# Mutating a nanobody against a tail fiber assembly protein

The target was a tail fiber assembly protein from Yersiniaceae, or possibly one domain of it. Its site comprised a helical surface and a loop near the C-terminus.

Target sequence: MYQRALAGDYGVVSVCPDDGNYYEWDCSGWVLARTHAELEQEADEYKKANLLTLAAEAIAPLQDAVDLAIATDSEKELITAWKKYRVLLMKIDIAQSPDIIWPVVPE

Starting nanobody (VHH), the binder: QVQLVETGGGLVQAGGSLRLSCAASGSTSHIFAMGWFRQAPGKEREFVATIYPNLGLTYYADSVKGRFTISRDNGKNMVYLQMHSLKPEDTAIYYCAAELLFSTGPRGQYDYWGQGTQVTVSS

Co-folded model of the target and the binder:
């Protein structure tokens, strides 16, 4: 929501381009700040990073139980599922954004 | 599960302003994106705005850019849609929606929806 920002500048104020991209006002015109494609890729990169963190957090206590030889059979199955999930996440090609199909989170 | 409740709808004159709120409750720690959609009578539901809370990124439909602002309250699981310079064409039921981090489809397919709040802009 930008108005003419400079006092005394009453020339024609350009309208923000209506092409699905993001622009910023630099006191003389709209400049491209981020394309729609860049925004989509950034969101998918963030999703991948967050899922990898969640996988690491899920694996850590299960690995401790295995290392201490107190893991239940359920916990052994669950750590295997989380490790497989983490491998699938690591293999995701962000260049396929926004058409990425994400692996199913372990139960 | 996530529950979403919209508030703040109402009747307003053209050129006026209105602020919608969306309260999220339930299992909210894994919300990846929250958004606003609207549906006018006889039309398909259309995208209005999205916020990615942890990135601070926002995205708007072209029809509302410069007039609407999506924001969040970091401490309260609240998302807002501030609407300015309202036009009769903005008349619709406005829905809040949430996308979870664990969704498996392409991004932008929201998992949870609120009941909607009516916004009516008179000329």
């Amino acid at each position: 929501m930008y108005q003419r920002a400079l006092a005394g500048d009453y020339g024609v104020v350009s309208v923000c381009p209506d092409d699905g991209n993001y622009y910023e006002w630099d006191c003389s015109g709209w400049v491209l700040a981020r394309t729609h494609a860049e925004l989509e890729q950034e969101a998918d990169e963030y999703k991948k990073a967050n899922l990898l963190t969640l996988a690491a957090e899920a694996i850590a206590p299960l690995q401790d139980a295995v290392d201490l030889a107190i893991a239940t059979d359920s916990e052994k199955e669950l750590i295997t599922a989380w490790k497989k999930y983490r491998v699938l996440l690591m293999k995701i090609d962000i260049a396929q954004s926004p058409d990425i199909i994400w692996p199913v989170v372990p139960e | 599960q996530v529950q979403l409740v919209e508030t703040g709808g109402g009747l307003v004159q053209a050129g006026g302003s209105l602020r919608l709120s969306c309260a999220a409750s339930g299992s909210t720690s894994h919300i990846f994106a929250m958004g606003w959609f609207r549906q006018a009578p006889g039309k398909e539901r259309e995208f209005v705005a999205t916020i990615y809370p942890n990135l601070g990124l926002t995205y708007y439909a072209d029809s509302v850019k410069g007039r609407f602002t999506i924001s969040r309250d970091n401490g309260k699981n609240m998302v807002y849609l501030q609407m300015h310079s309202l036009k009769p064409e903005d008349t619709a039921i406005y829905y809040c929606a949430a996308e979870l981090l664990f969704s498996t489809g392409p991004r932008g397919q929201y998992d949870y929806w609120g009941q909607g709040t009516q916004v009516t802009v008179s000329s």

Residues are numbered sequentially along each chain, without an antibody scheme. All structures and binding effects described here come from prediction, not measurement. Each variant was compared with the parent sequence, the best design up to that point.

## CDR2 against the helix

With isoleucine in place of Leu55, predicted binding was unchanged. The leucine had rested against the target's Ala43 and Tyr46, whereas its isomer reached only Tyr46. The lost contact apparently mattered little, and leucine stayed.

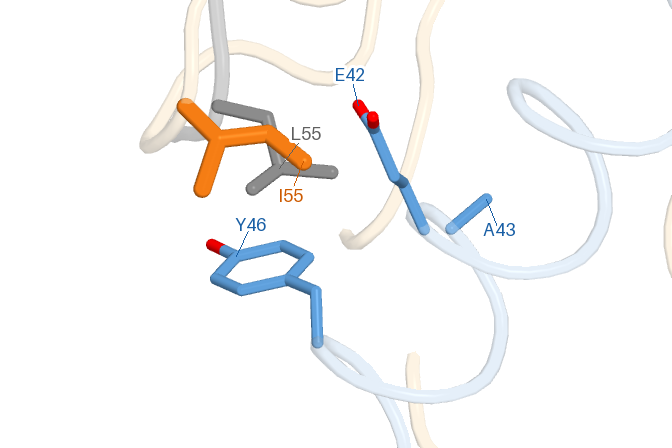
Isoleucine in place of Leu55 near target Glu42, Ala43 and Tyr46, with the old side chain gray, the new one orange and target residues blue. Throughout, dashed lines are the polar contacts of just the one model drawn; the description keeps to bonds found in a majority of the models.

Isoleucine in place of Leu57 scored level with the parent sequence. It still met the target's Leu39 but no longer Glu42, and the binder's Leu101 left target Leu54. Keeping a hydrophobic partner for Leu39 may have been enough. The mutation was not adopted.

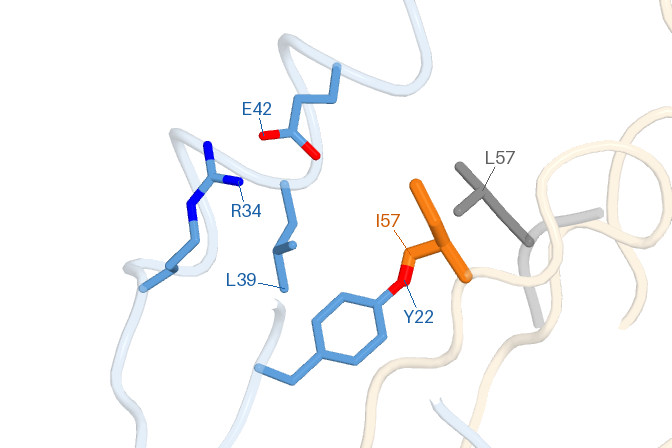
Isoleucine in place of Leu57, with target Tyr22, Arg34, Leu39 and Glu42.

## CDR3 between the helix and the C-terminal loop

Leucine in place of Thr104 reduced predicted binding. The threonine had lain against the target's Trp102 and Val104, with a hydrogen bond between its backbone and that of Trp102. The variant could not be placed reliably on the target, perhaps because a bulky hydrophobic side chain obstructed this close approach.

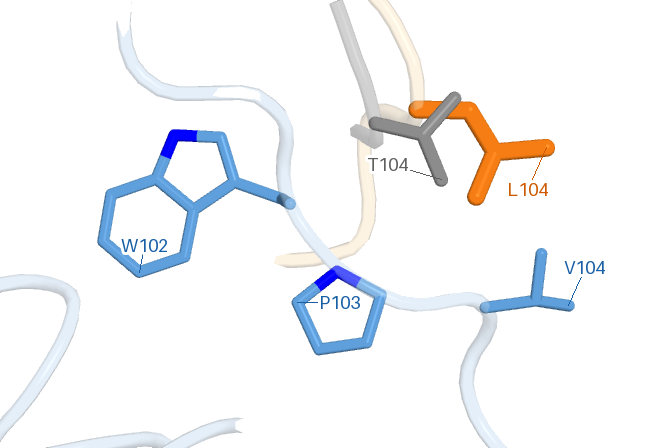
Leucine in place of Thr104, with target Trp102, Pro103 and Val104.

Aspartate in place of Arg107 also brought a predicted loss. The arginine had formed salt bridges with the target's Glu40 and Asp44, hydrogen bonded to the Glu40 backbone and touched Ala43. No dependable binding geometry emerged for aspartate, which would bring negative charge to an acidic patch. The parent sequence stood.

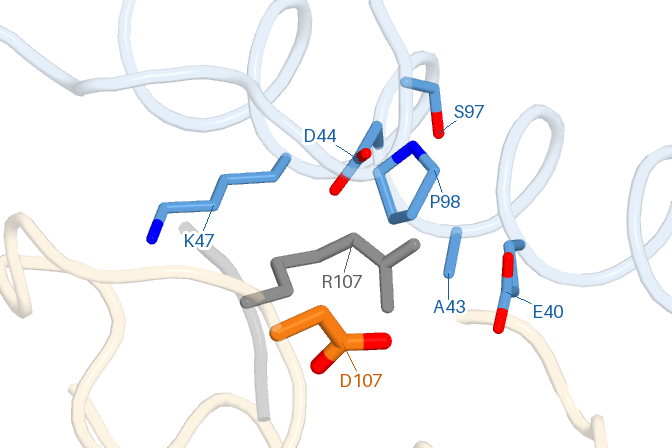
Aspartate in place of Arg107, with target residues including Glu40, Ala43, Asp44 and Lys47.

A variant with serine in place of Thr104 scored above the parent sequence and replaced it. Serine kept the contact with the target's Val104 but left Trp102, whose backbone now bonded to that of the binder's Gly105. Removing threonine's methyl group may have let the loop settle into this new pairing, although the binder's Arg107 no longer pressed against target Glu40.

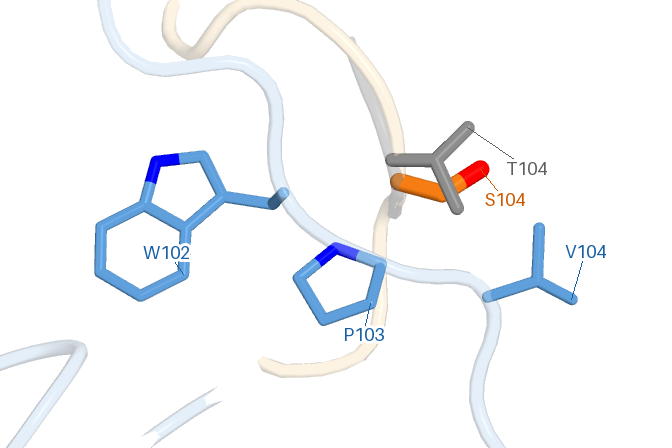
Serine in place of Thr104, with target Trp102, Pro103 and Val104.

With leucine in place of Gly105, predicted binding was reduced. The backbone bond to the target's Trp102 gave way to a glancing contact, while the binder's Pro106 and Arg107 left target Ile101 and Ala43, respectively. A new salt bridge from binder Glu99 to target Lys47 did not compensate. Glycine, which was retained, probably allowed an approach that a side chain hindered.

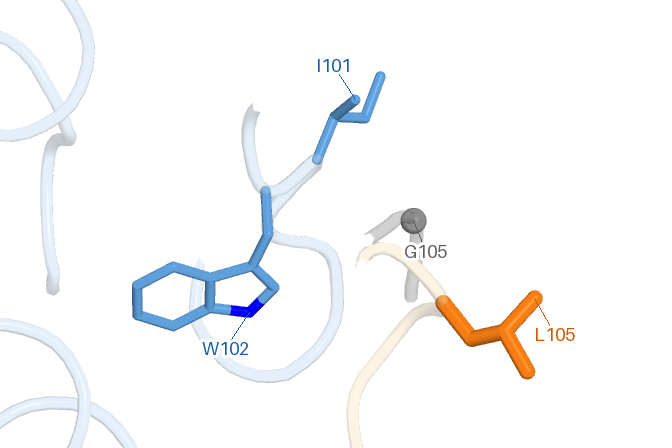
Leucine in place of Gly105, with target Ile101 and Trp102.

## The CDR2 and CDR3 flanks

Isoleucine in place of Leu55, now alongside Ser104, gave a predicted gain. In this background leucine had touched only the target's Tyr46; isoleucine also met Leu39, Glu42 and Ala43 as the nanobody shifted. The binder's Leu57 traded target Glu42 for His36 and Glu40, and the backbone of binder Thr58 bonded to target Tyr22. Meanwhile, binder Tyr52 left Ala43, and binder Tyr59 lost its hydrogen bond to His36.

This variant became the parent sequence. Since the same mutation had been neutral earlier, its benefit seemed to depend on the background, and may have come from reseating CDR2 as a whole.

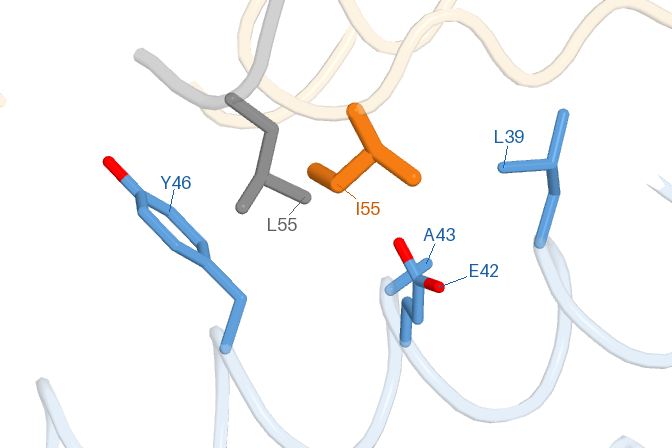
Isoleucine in place of Leu55, with target Leu39, Glu42, Ala43 and Tyr46.

Leucine in place of Arg107 scored far below this parent sequence. Arginine had still held a salt bridge to the target's Asp44, and the leucine variant had no trustworthy placement. Since a neutral replacement had now fared poorly as well as an acidic one, the positive charge itself probably mattered.

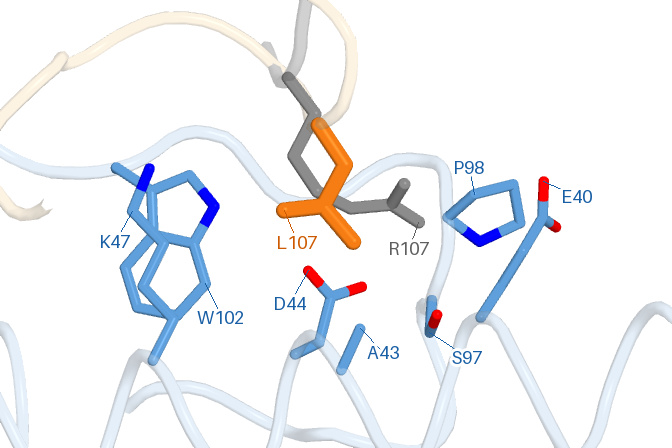
Leucine in place of Arg107, with target residues including Glu40, Asp44, Lys47 and Trp102.

Histidine in place of Gly56 caused a large predicted loss. Glycine had only grazed the target's Tyr22 and Leu39, and histidine found no consistent partner. Next door, the binder's Ile55 left target Leu39, and Leu57 left His36 and Glu40. New contacts with target Ala43 and Tyr22 did not make up for this. The turn may have needed a backbone shape that glycine adopts most easily.

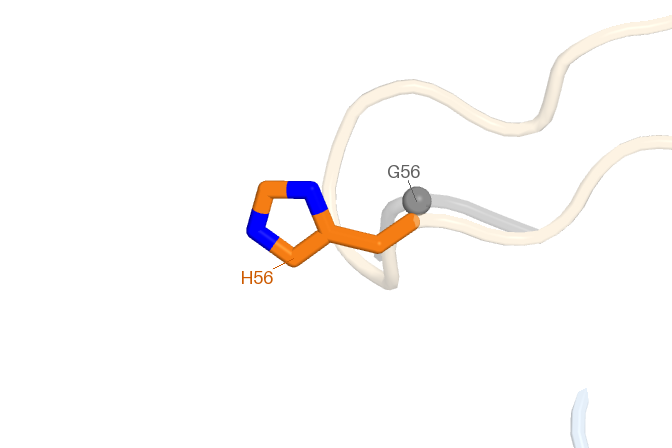
Histidine in place of Gly56, with the old binder laid onto the new pose and no target residue close enough to be drawn.

Predicted binding was also sharply reduced with glutamate in place of Gly105. The backbone bond to the target's Trp102 disappeared, and glutamate merely brushed Lys47, Ile100 and Trp102. The nanobody moved, gaining some contacts but pulling its Phe32 off target Ala43 and its Ile55 off Leu39 and Glu42. Both a hydrophobic and a charged replacement had broken the same bond, suggesting little room for a side chain. Both glycines stayed.

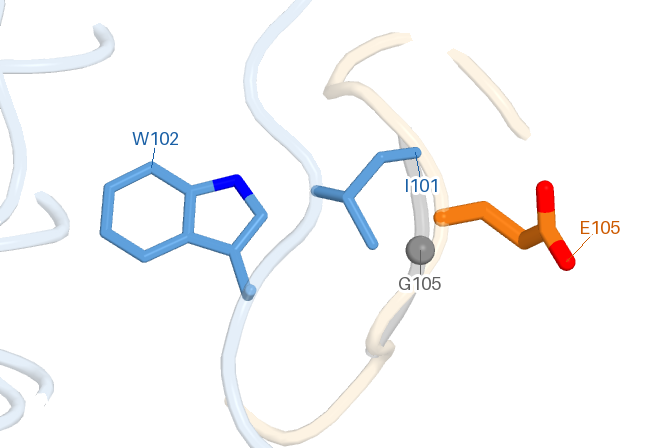
Glutamate in place of Gly105, with target Ile101 and Trp102.

## The tip of CDR3

Aspartate in place of Ser104 left predicted binding unchanged. Like serine, it lay against the target's Val104. A short polar side chain seemed acceptable here even when charged, but offered no advantage, so serine remained.

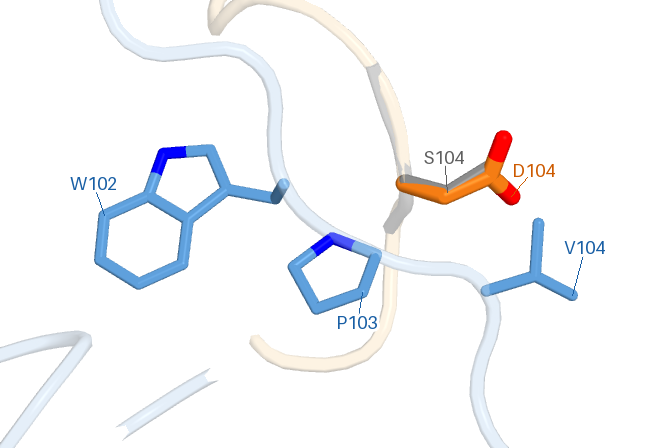
Aspartate in place of Ser104, with target Trp102, Pro103 and Val104.

Tyrosine in place of Phe102 produced neither a predicted gain nor a loss. Phenylalanine had covered the target's hydrophobic Leu51, Leu54 and Val105, while the more polar tyrosine retained only Val105. The contacts did not explain why losing the leucines cost nothing evident. Phenylalanine was kept.

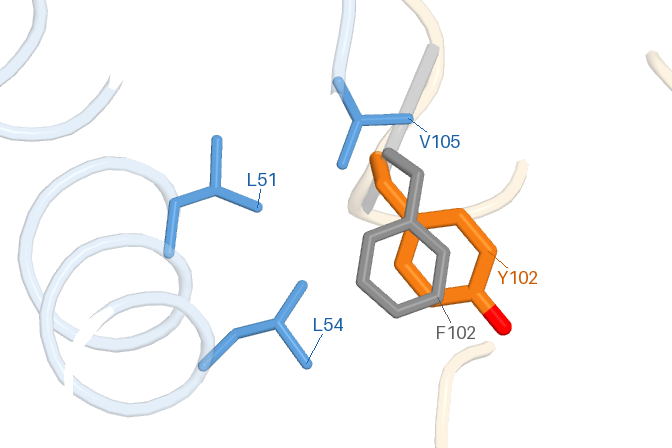
Tyrosine in place of Phe102, with target Leu51, Leu54 and Val105.

A variant with glycine in place of Ser104 scored about the same as the parent sequence and was set aside. Serine's contact with the target's Val104 dwindled to light touches on Trp102, Pro103 and Val104. Serine's earlier advantage therefore probably came from shedding threonine's branched bulk, with its own hydroxyl adding little.

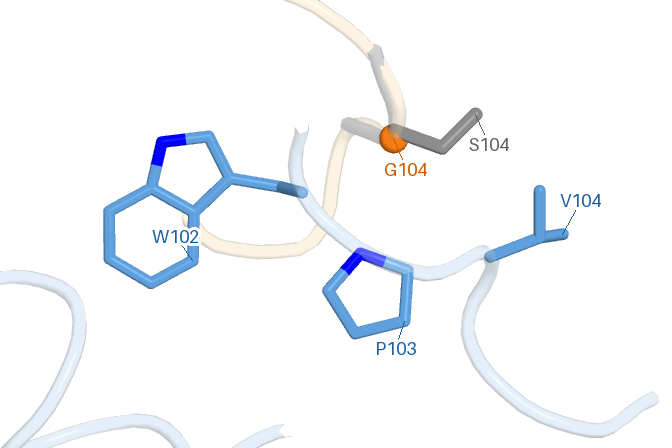
Glycine in place of Ser104, with target Trp102, Pro103 and Val104.

With tyrosine in place of Ser103, predicted binding was greatly reduced. The position kept its backbone hydrogen bond to the target's Lys47, but binder Gly105 lost its bond to target Trp102, and binder Pro106 left target Ile101. The large ring probably displaced the neighboring stretch of CDR3, and the mutation was dropped.

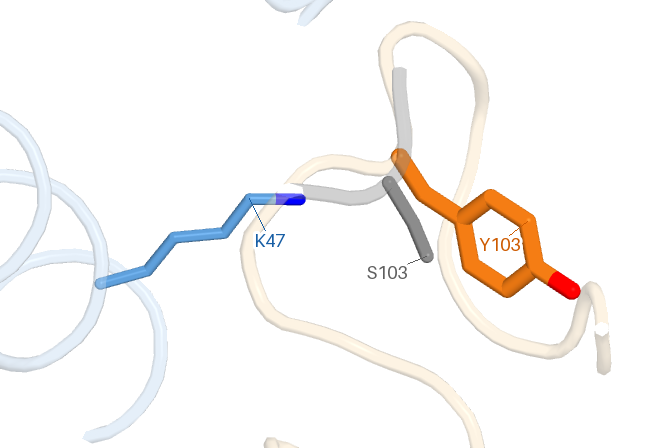
Tyrosine in place of Ser103, with target Lys47.

## CDR1 and CDR2 along the helix

Valine in place of Phe32 scored below the parent sequence. The aromatic ring had spanned the target's Ala43, Tyr46 and Lys47, whereas valine scarcely reached Tyr46. The binder's Asn54, Ile55 and Leu101 also stopped packing against that tyrosine, and new contacts with target Leu51 and Glu40 did not offset this. The ring appeared to organize a cluster drawn from all three CDRs.

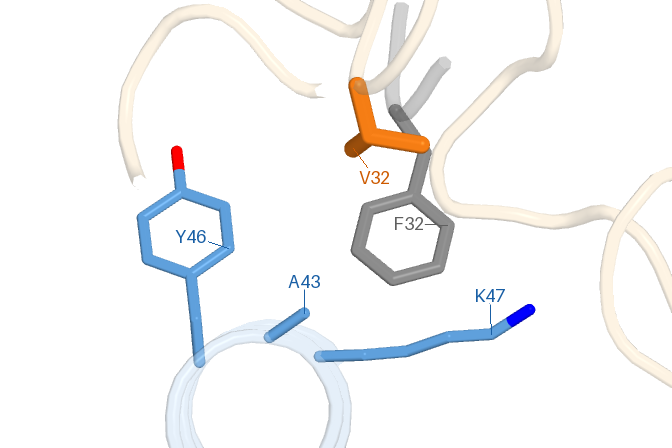
Valine in place of Phe32, with target Ala43, Tyr46 and Lys47.

Predicted binding held steady with valine in place of Ile55. The shorter side chain kept the target's Glu42 and Ala43 but lost Leu39 and Tyr46, while binder Arg107 regained its hydrogen bond to the target's Glu40 backbone. Branching next to the backbone, shared by valine and isoleucine, may have mattered more than reach. Isoleucine stayed.

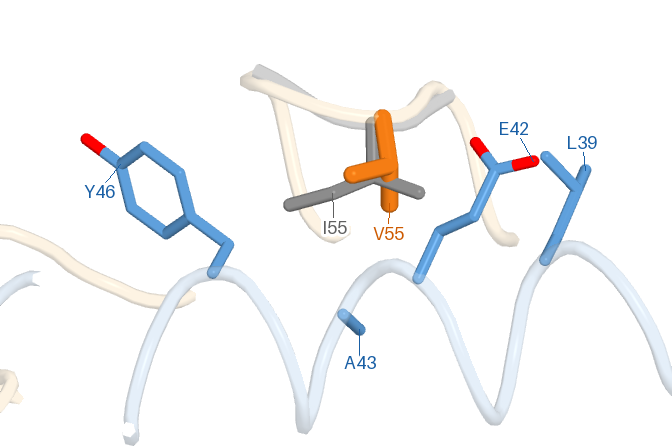
Valine in place of Ile55, with target Leu39, Glu42, Ala43 and Tyr46.

Proline in place of Phe32 led to a large predicted loss. The ring that had covered the target's Ala43, Tyr46 and Lys47 was gone, and the complex could not be modelled with confidence. Like valine, proline was probably too small, and its constrained backbone may also have distorted CDR1.

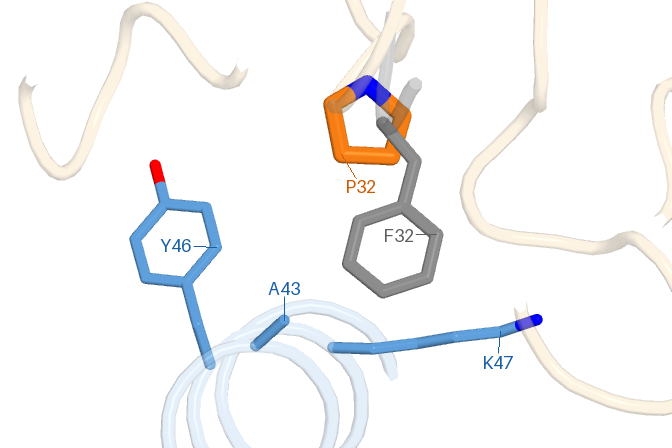
Proline in place of Phe32, with target Ala43, Tyr46 and Lys47.

Lysine in place of Leu57 scored far below the parent sequence. Leucine had nestled against the target's His36, Leu39 and Glu40; lysine touched Glu42 and lay near the positively charged Arg34. The nanobody shifted, and despite some new contacts its Ile55 left target Leu39 and Ala43, and its Thr58 lost the backbone bond to target Tyr22. Charge repulsion and lost hydrophobic packing were both plausible causes, and leucine was retained.

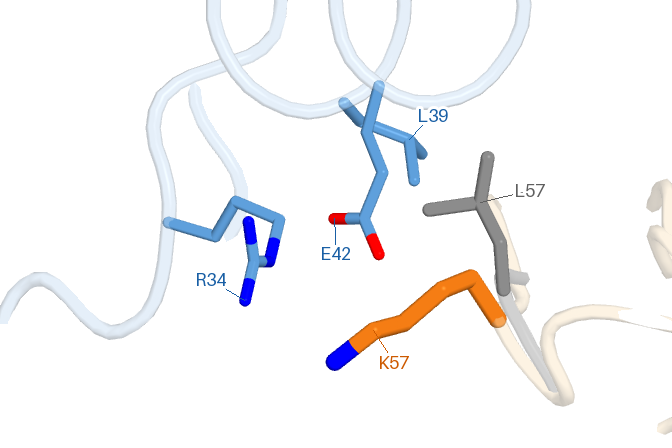
Lysine in place of Leu57, with the old binder laid onto the new pose and target Arg34, Leu39 and Glu42 shown.

## The whole interface

The best design carried serine in place of Thr104 and isoleucine in place of Leu55. Its predicted binding was greatly improved over the start, although the modelled interface was only moderately confident.

Final sequence: QVQLVETGGGLVQAGGSLRLSCAASGSTSHIFAMGWFRQAPGKEREFVATIYPNIGLTYYADSVKGRFTISRDNGKNMVYLQMHSLKPEDTAIYYCAAELLFSSGPRGQYDYWGQGTQVTVSS

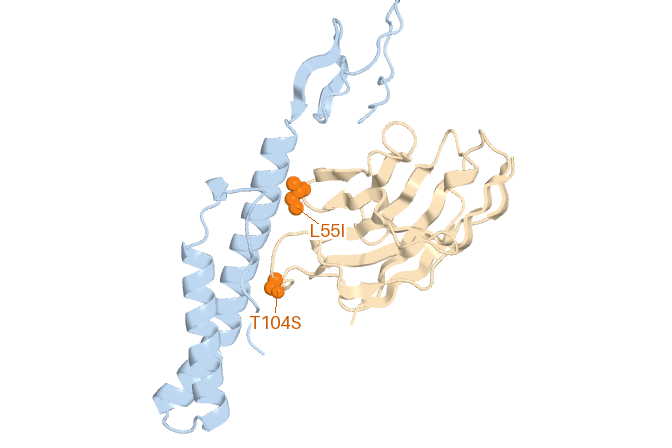
The final complex, with the target pale blue, the binder pale orange and the side chains that differ from the start as orange spheres.

Along the target's helix, the predictions favored a large aromatic residue at binder position 32, covering Ala43, Tyr46 and Lys47, and arginine at 107, facing Asp44. In CDR2, they favored isoleucine or valine at 55, glycine at 56 and an aliphatic residue at 57 beside target Leu39.

Toward the target's C-terminal loop, they favored an aromatic ring at binder position 102, the small serine at 103, and serine, aspartate or glycine at 104. Glycine at 105 preserved the backbone bond to target Trp102.

The predictions argued against adding bulk at binder positions 103 to 105, replacing Gly56, shrinking Phe32, removing the charge of Arg107 or placing a positive charge near the target's Arg34.